Mutations in an antibody Fv modelled against an arsenate reductase

The target is a glutaredoxin-dependent arsenate reductase from Bacteroidota, and the sequence used may be one domain of the protein. Its binding site is a highly charged patch of loops and helices around a cysteine near the N-terminus.

Target sequence: MVVYHNPKCRKSRAGLEYVRKHDPSATVVEYIREGISPEEVKKLISMLGIRPVELVRTQEDYYRENLKDTHPSDEEWYHILAENPRLIRRPVVVSNGKAVIADPPEKAGIFFNNQ

Starting Fv: VH: QVQLPESGPRLVKPSETLSLTCSVSGEIINDDDGDFTWIRQHPGKGLEWIGNIFNYGYTYYSPSLKTRLTISIDTSKNQFYLRLNSATAADTAVYYCARFLDPLELSSDDFEEGNVWGQGTTVTVSS VL: DIVMTQSPLSLPVTPGEPASISCRSSQSLYYEGGMTFLDWYLQKPGQSPQLLIYLASIRASGVPDRFSGSGSGTYFTLKISRVEAEDVGVYYCMQNLTAPYTFGQGTKVEIK

Structure prediction before any mutation:
């Protein structure tokens, strides 16, 4: 299980805490510090099953100033998010080819409840 | 300037519900990842964190109060609320609302004011 | 819950002299990636608390450089290199690592 995480963010810390309570071996990707490629962004969006804009934190100044009146293609979004990783909603929890945005934290509960 | 005035009844009878409103001005609750928080200060004592709410409605409560505590938010009114059921004299305090930011937000020009606190309101629980 | 313990609880000072306040946490406040989630607040007489220091050592915007924070793990220090009359009030440490967030008891700084 992998968590895409921003340690500065209380929401991201809460989500990781939830995941580690159920899976102490969960690994972390600090995507802002380590960087994230457009290809990795594309993979996350595919596993989430969402449109690229749904991964975007639209409250960011960069979005409001540069993007809100635009219509980027999917490919353009992958590059925009890779170049501006603060725009990515977090945390993103990945398990077995599936992903969720664990905001709120209990959205990751789908990975632990053997429904 | 961001301001967080508290309002509500200043005298509460025992067993009744303590209810307060925090009105946020100078910023829009729905436009940030801010942590909207209630803190109280008993007479002659230090600060006690009560609980918080994020703009999407998710809450964390102090374990000692969580069975009586509800924090809620109304983003259309730019307000968040405290309800503490079954008040006792031990709930007499100055109540603050506050907005806390993540460290990333503290370095932003938009939020250089740091963490913001209301002026505080004294609530007395007495018969 | 993480218990925060401050020392001293009362600190009379002479203007122009240094002051030091300590804070101990019952658990490490170190977070993976090198951050320590410890804040310092000042509550001046008749005012609400204001942020002085975050992440143990970073001054908030507008805070004079006579204020400095240090420490990691479970032991932290706030220092004032030269106390001024405007520095009187109650200083609180607060852990910002995990809910429930908790404060120290406070240290009252006053001119002697």
């Amino acid at each position: 299980m992998v968590v895409y995480h921003n340690p500065k963010c209380r929401k991201s810390r809460a989500g990781l805490e939830y995941v580690r309570k159920h899976d102490p071996s969960a690994t972390v990707v600090e995507y802002i510090r380590e960087g994230i490629s457009p290809e990795e962004v594309k993979k996350l969006i595919s596993m989430l099953g969402i449109r690229p804009v749904e991964l975007v934190r639209t409250q960011e100044d960069y979005y409001r100033e540069n993007l809100k009146d635009t219509h980027p293609s999917d490919e353009e979004w992958y590059h925009i998010l890779a170049e501006n990783p603060r725009l990515i909603r977090r945390p993103v929890v990945v398990s077995n080819g599936k992903a969720v945005i664990a905001d709120p934290p209990e959205k990751a509960g789908i990975f632990f409840n053997n429904q | 300037q961001v301001q967080l005035p508290e309002s509500g009844p200043r005298l509460v009878k025992p067993s009744e519900t303590l209810s307060l409103t925090c009105s946020v001005s100078g910023e829009i609750i729905n436009d940030d990842d801010g942590d909207f928080t209630w803190i109280r200060q008993h007479p002659g004592k230090g600060l006690e964190w009560i609980g918080n709410i994020f703009n999407y409605g998710y809450t964390y409560y102090s374990p000692s109060l969580k069975t009586r505590l509800t924090i809620s938010i109304d983003t259309s009114k730019n307000q968040f609320y405290l309800r503490l059921n079954s008040a006792t004299a031990a709930d007499t305090a100055v109540y603050y609302c506050a907005r806390f930011l993540d460290p990333l937000e503290l370095s932003s020009d938009d939020f250089e004011e740091g963490n913001v606190w209301g002026q505080g309101t004294t609530v007395t629980v007495s018969s | 819950d993480i218990v925060m313990t401050q020392s001293p609880l009362s600190l009379p000072v002479t203007p122009g002299e240094p002051a030091s306040i300590s804070c101990r946490s019952s658990q490490s406040l170190y977070y993976e990636g090198g951050m320590t989630f410890l804040d310092w607040y000042l509550q001046k007489p008749g005012q609400s608390p204001q942020l002085l220091i975050y992440l143990a050592s970073i001054r908030a915007s507008g805070v004079p450089d006579r204020f400095s924070g240090s420490g990691s793990g479970t032991y932290f220090t706030l220092k004032i290199s030269r106390v001024e009359a405007e520095d009187v009030g109650v200083y609180y440490c607060m852990q910002n690592l995990t809910a429930p967030y908790t404060f120290g008891q406070g240290t009252k700084v006053e001119i002697k």

All structures and binding outcomes here come from prediction, and none has been measured. Binder residues carry the prefix H: or L: for the heavy or light chain, target residues have no prefix, and numbering is sequential along each chain. Each mutant is compared with the parent, the best design up to that point.

The first mutant combines H:Phe54 to His with L:Asn96 to Trp. In the parent, H:Phe54 lies against Lys11, and the backbone of L:Asn96 hydrogen-bonds to Arg13. Predicted affinity decreases. No reliable complex emerges, so the contacts cannot explain the result, although a bulky indole may be hard to fit near Arg10 and Arg13.

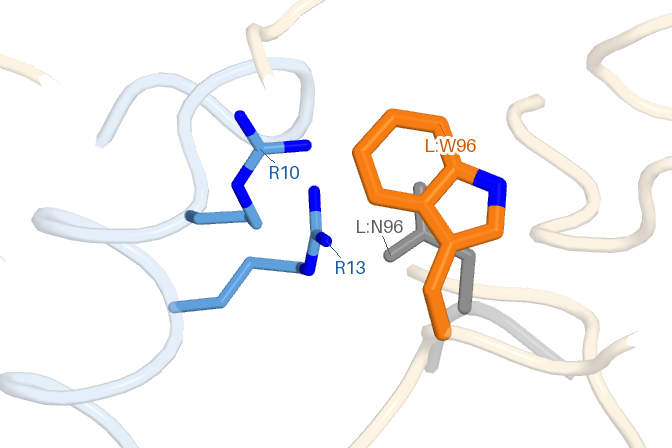
L:Asn96 to Trp, overlaid on the parent's pose near Arg10 and Arg13, with the old side chain gray, the new one orange and target residues blue. The close-ups each come from a single predicted structure, whose polar contacts are dashed; the description keeps to bonds found in a majority of the models.

H:Asp33 to Gln is paired with L:Asn96 to Arg. The aspartate forms salt bridges with Lys11 and Arg57 and a hydrogen bond with Gln59, while L:Asn96 contacts Arg13. This mutant is disfavored by the calculation, and its placement is uncertain. Both mutations make the binder more positive opposite basic residues, a plausible cause.

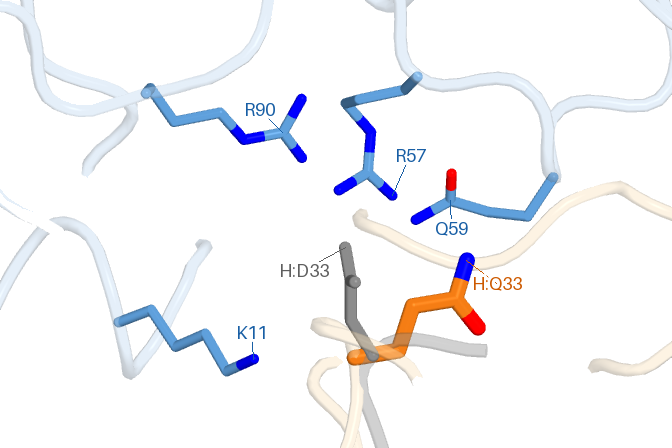
H:Asp33 to Gln, with Lys11, Arg57, Gln59 and Arg90.

H:Tyr58 to Arg and L:Phe37 to Ile each replace an aromatic ring. The tyrosine covers Pro104, Pro105 and Glu106 and hydrogen-bonds to the glutamate, and the phenylalanine rests on Arg13. Predicted binding is reduced. Again there is no dependable pose to inspect, though arginine may be a poor substitute for a flat ring against prolines.

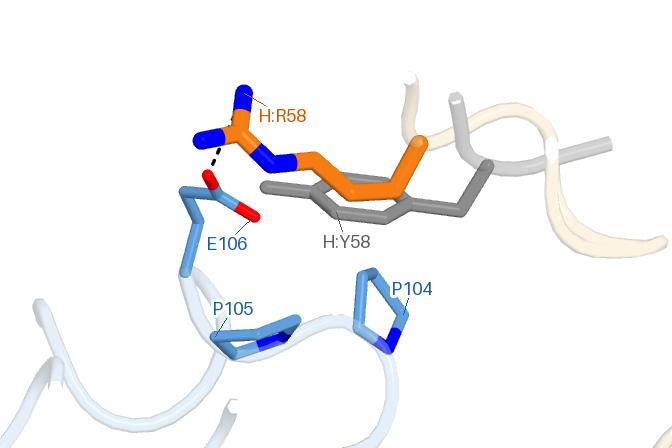
H:Tyr58 to Arg, with Pro104, Pro105 and Glu106.

H:Tyr56 to Asn is tested alone. The tyrosine touches Lys11, Asp103 and Pro104 and hydrogen-bonds to Asp103. Predicted affinity increases, and the mutant becomes the parent. Asparagine keeps the Asp103 bond and the Pro104 contact but leaves Lys11. Elsewhere, H:Phe54 reaches Arg10 and H:Asp31 pairs with Arg64, while H:Tyr58 loses its bond to Glu106 and H:Asp110 no longer sits near the like-charged Asp61. A smaller hydrogen-bond donor probably lets CDR-H2 settle more comfortably.

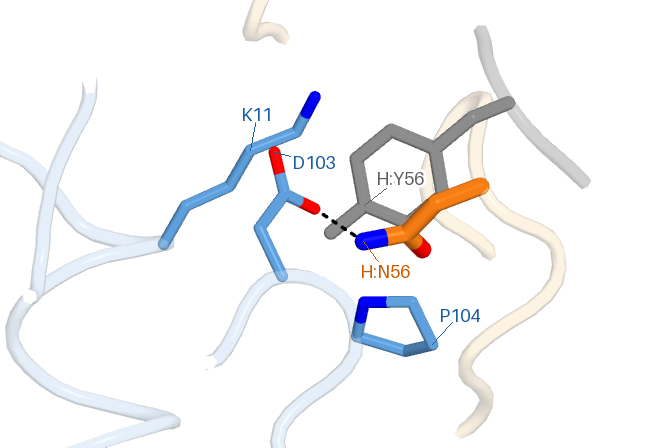
H:Tyr56 to Asn, with Lys11, Asp103 and Pro104.

In CDR-H3, H:Leu104 to Glu is combined with H:Asp110 to Phe. The leucine lies against Lys8, and the aspartate has no consistent partner. The modelled interaction gets much stronger, and both mutations are carried forward. H:Glu104 keeps the Lys8 contact, forms salt bridges with Arg86 and Arg90, and hydrogen-bonds to Asn6 and, through backbone, to Arg86. H:Phe110 lies against Arg64 and H:Ser108 bonds to Asp61, while the H:Asp31 bridge to Arg64 and a bond from L:Thr98 to Glu17 disappear. The carboxylate appears to suit this basic pocket despite nearby Glu60, but the gain cannot be divided between the two mutations.

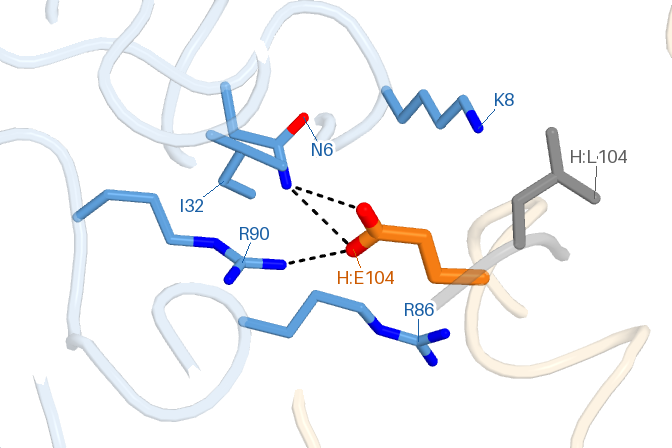
H:Leu104 to Glu, with the earlier binder overlaid on the new pose beside Asn6, Lys8, Ile32, Arg86 and Arg90.

H:Asn56 to Asp and H:Tyr58 to Ser both alter CDR-H2. The asparagine bonds to Asp103 and touches Pro104, and the tyrosine now spans Ala14, Pro104, Pro105 and Glu106. The mutant is expected to be a weaker binder. H:Asp56 places a negative charge beside Asp103 with no hydrogen bond, H:Ser58 only grazes the prolines, and H:Tyr60 loses a bond to Glu17. Repulsion and lost packing probably outweigh new backbone bonds from CDR-H3 to Arg10.

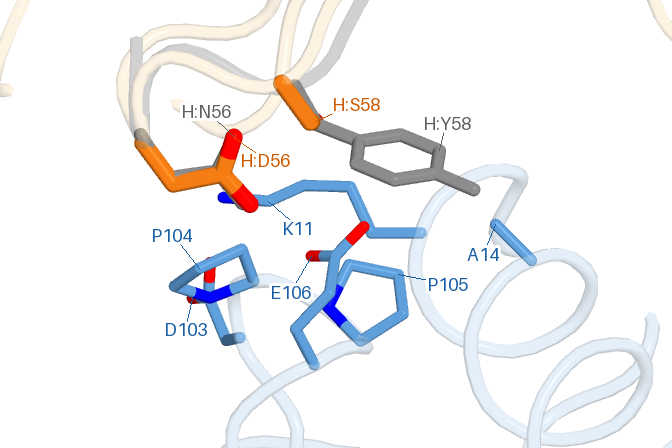
H:Asn56 to Asp and H:Tyr58 to Ser, with Lys11, Ala14 and Asp103 through Glu106.

In the same loop, H:Phe54 to Tyr accompanies H:Asn56 to Val. The phenylalanine contacts Arg10 and Lys11, and the asparagine is bonded to Asp103. Predicted affinity decreases sharply. H:Tyr54 retains only Lys11, and H:Val56 scarcely reaches Asp103. The bonds from H:Asn55 to Lys11 and from H:Tyr60 to Glu17 also go. Valine has no side-chain donor, and the added hydroxyl may displace the ring, so either could disturb the loop.

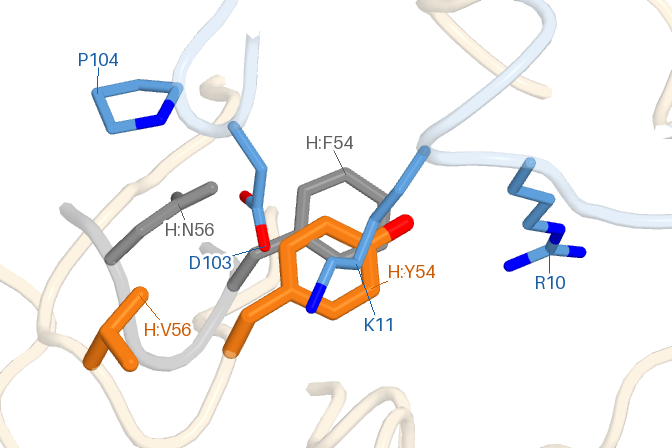
H:Phe54 to Tyr and H:Asn56 to Val, with Arg10, Lys11, Asp103 and Pro104.

H:Asp102 to Thr is made together with L:Tyr101 to Gly. The aspartate sits against Lys8, Cys9 and Arg10, engaging both the backbone and the charge of Arg10, whereas the tyrosine has no stable target contact. The pair is strongly disfavored by the calculation. H:Thr102 only brushes those residues, L:Gly101 contacts none, and H:Glu104 loses its salt bridge to Arg86. Removing the carboxylate is the likelier cause, although glycine could also loosen the Fv's own packing.

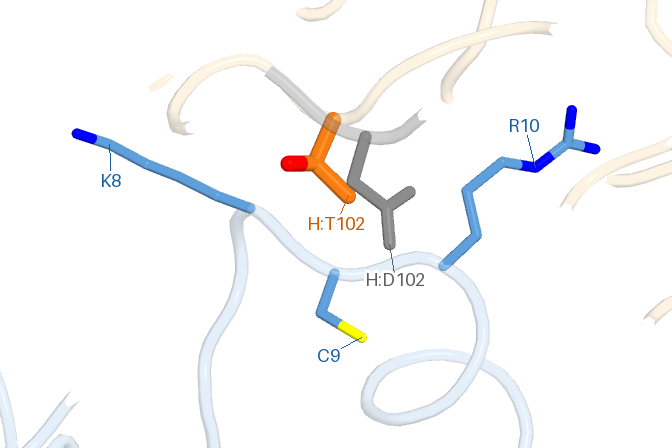
H:Asp102 to Thr, with Lys8, Cys9 and Arg10.

H:Asp31 to Leu and H:Asp35 to Ser remove acids from CDR-H1. The former is only marginally in contact with Gln59 and Arg64, and the latter forms a salt bridge with Arg10. The modelled interaction gets weaker. H:Leu31 stays peripheral and H:Ser35 hardly meets Arg10. The lost bridge probably matters most, and a new backbone bond from H:Leu101 to Arg10 does not appear to make up for it.

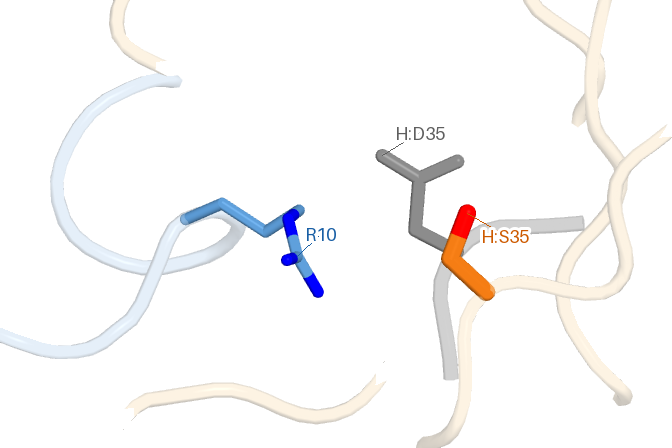
H:Asp35 to Ser, with Arg10.

H:Tyr58 to Ser returns, now with H:Phe100 to Val. The tyrosine covers Ala14 and Pro104 through Glu106, while the phenylalanine just grazes Arg10. Predicted binding is reduced. H:Ser58 finds a hydrogen bond to Asp103 and H:Val100 a backbone bond to Arg10, but the ring's broad contact is gone. H:Asp33 also loses its bridge to Arg57, and H:Phe54 leaves Arg10. Both serine mutants point to a need for packing at position 58, though neither isolates it.

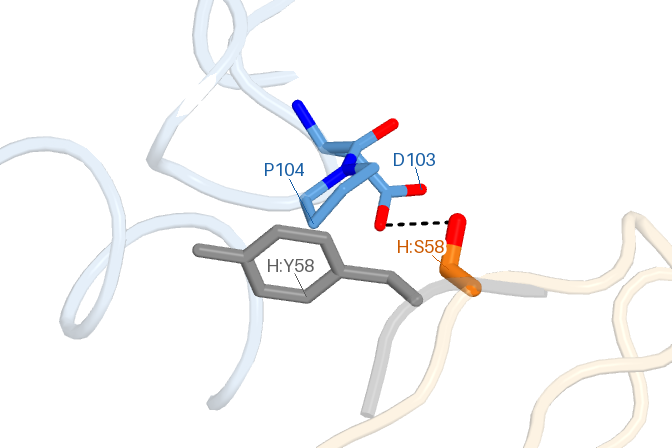
H:Tyr58 to Ser, with the parent overlaid on the new pose beside Asp103 and Pro104.

H:Asn56 to Leu, a single mutation, replaces the amide that bonds to Asp103 and touches Pro104. Predicted affinity decreases. Leucine still lies against Asp103 but makes no hydrogen bond, and the H:Tyr60 bond to Glu17 is lost. Taken with the tyrosine, aspartate and valine results, this suggests that the position needs a side chain that is both compact and able to donate a hydrogen bond.

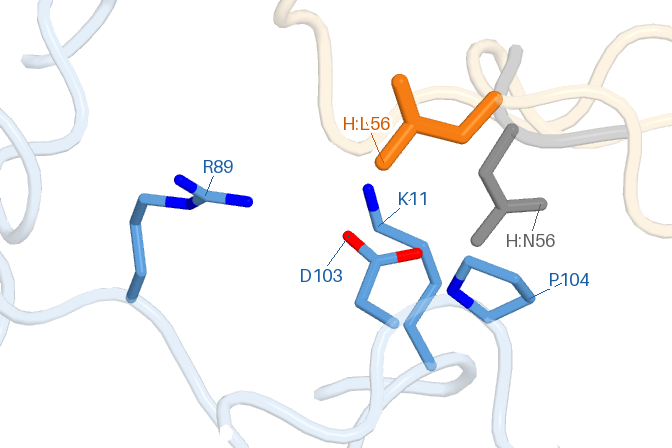
H:Asn56 to Leu, with Lys11, Arg89, Asp103 and Pro104.

H:Glu104 to Asn is paired with L:Met35 to Lys. The glutamate engages Asn6, Lys8, Arg86 and Arg90, and the methionine lies on Pro7 and Lys8. The mutant is expected to be a much weaker binder, and no convincing complex forms. A shorter, neutral amide cannot make the salt bridges, and the new lysine would face Lys8, so both may contribute.

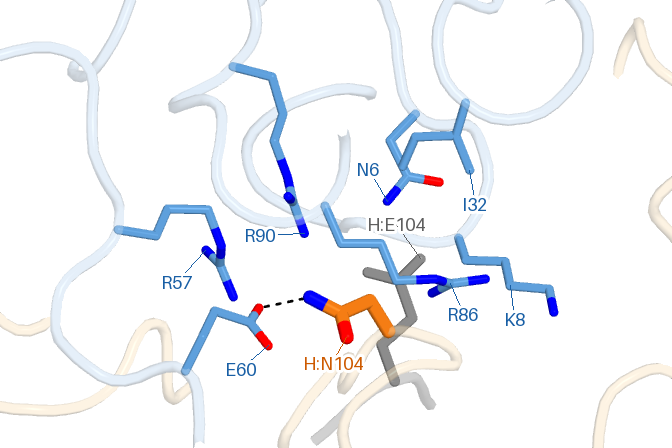
H:Glu104 to Asn, with Asn6, Lys8, Ile32, Arg57, Glu60, Arg86 and Arg90.

In the light chain, L:Phe37 to Asn is combined with L:Asn96 to Asp. Both original residues contact Arg13, the first by packing and the second by a backbone hydrogen bond. This mutant is favored by the calculation and becomes the parent. L:Asn37 hydrogen-bonds to Arg13, L:Asp96 forms a salt bridge with Arg10, and H:Leu101 gains a backbone bond to Arg10. Small polar and acidic groups seem to complement these arginines better than the isoleucine, tryptophan and arginine tried earlier, although each was tested within a pair.

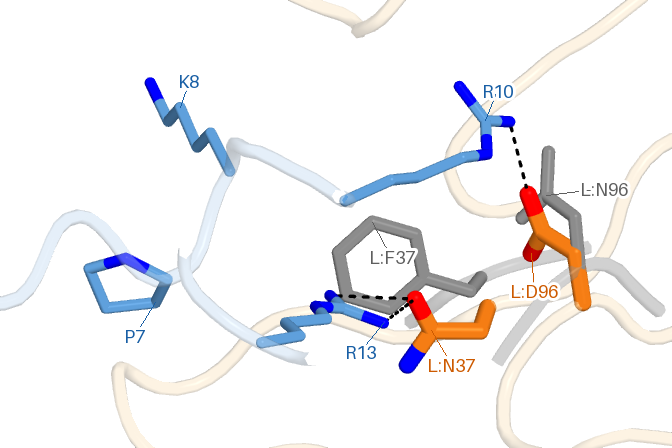
L:Asn96 to Asp and L:Phe37 to Asn, with Pro7, Lys8, Arg10 and Arg13.

H:Asp33 to Ser is made with H:Phe110 to Tyr. The aspartate engages Lys11, Arg57 and Gln59, and the phenylalanine rests on Arg64. Predicted binding is essentially unchanged, so the parent is retained. H:Ser33 has no lasting contact, while H:Tyr110 touches Asp61 and hydrogen-bonds to Arg64. H:Asp31 now meets Gln59 and pairs with Arg64, and H:Asp32 reaches Lys11. These gains may offset the missing salt bridges and smaller losses at H:Asp35, H:Asp102 and H:Glu104.

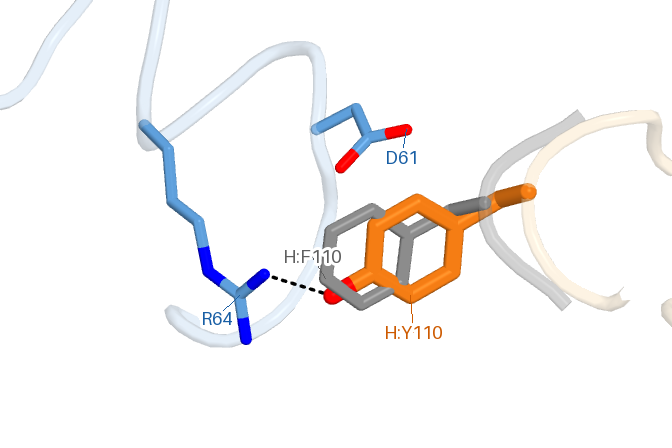
H:Phe110 to Tyr, with the parent overlaid on the new pose beside Asp61 and Arg64.

The best design overall carries H:Tyr56 to Asn, H:Leu104 to Glu, H:Asp110 to Phe, L:Phe37 to Asn and L:Asn96 to Asp. Its interface is modelled with confidence, and its predicted binding is far better than that of the starting Fv.

Final Fv: VH: QVQLPESGPRLVKPSETLSLTCSVSGEIINDDDGDFTWIRQHPGKGLEWIGNIFNNGYTYYSPSLKTRLTISIDTSKNQFYLRLNSATAADTAVYYCARFLDPEELSSDFFEEGNVWGQGTTVTVSS VL: DIVMTQSPLSLPVTPGEPASISCRSSQSLYYEGGMTNLDWYLQKPGQSPQLLIYLASIRASGVPDRFSGSGSGTYFTLKISRVEAEDVGVYYCMQDLTAPYTFGQGTKVEIK

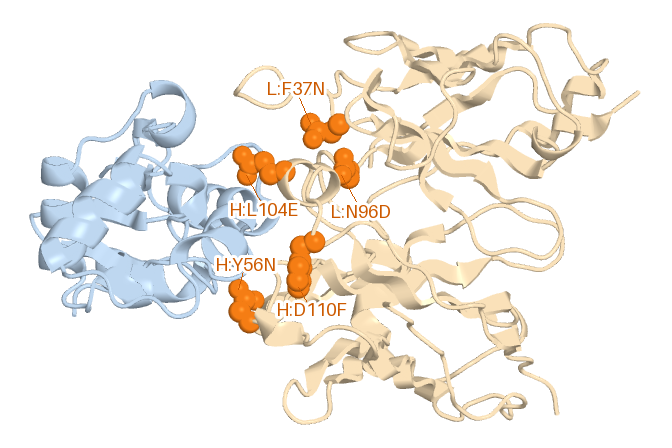
The final complex, with the target pale blue, the binder pale orange and side chains that differ from the start as orange spheres.

For this target, the predictions favor carboxylates directed at the basic center of the site: H:Asp35, H:Asp102 and L:Asp96 around Arg10, and H:Glu104 at Arg86 and Arg90. H:Asp33 pairs with Lys11 and Arg57 but may be replaceable when other contacts compensate. Compact amides are favored at H:Asn56, facing Asp103, and at L:Asn37, facing Arg13. Aromatic rings suit H:Phe54 against Arg10 and Lys11, H:Tyr58 over Ala14, Pro105 and Glu106, and H:Phe110 against Arg64. Most of these preferences rest on paired mutations, and only position 56 is tested alone. The calculations argue against neutralizing the central acids, adding positive charge opposite the basic residues, placing an acid or an aliphatic side chain beside Asp103, and shrinking H:Tyr58.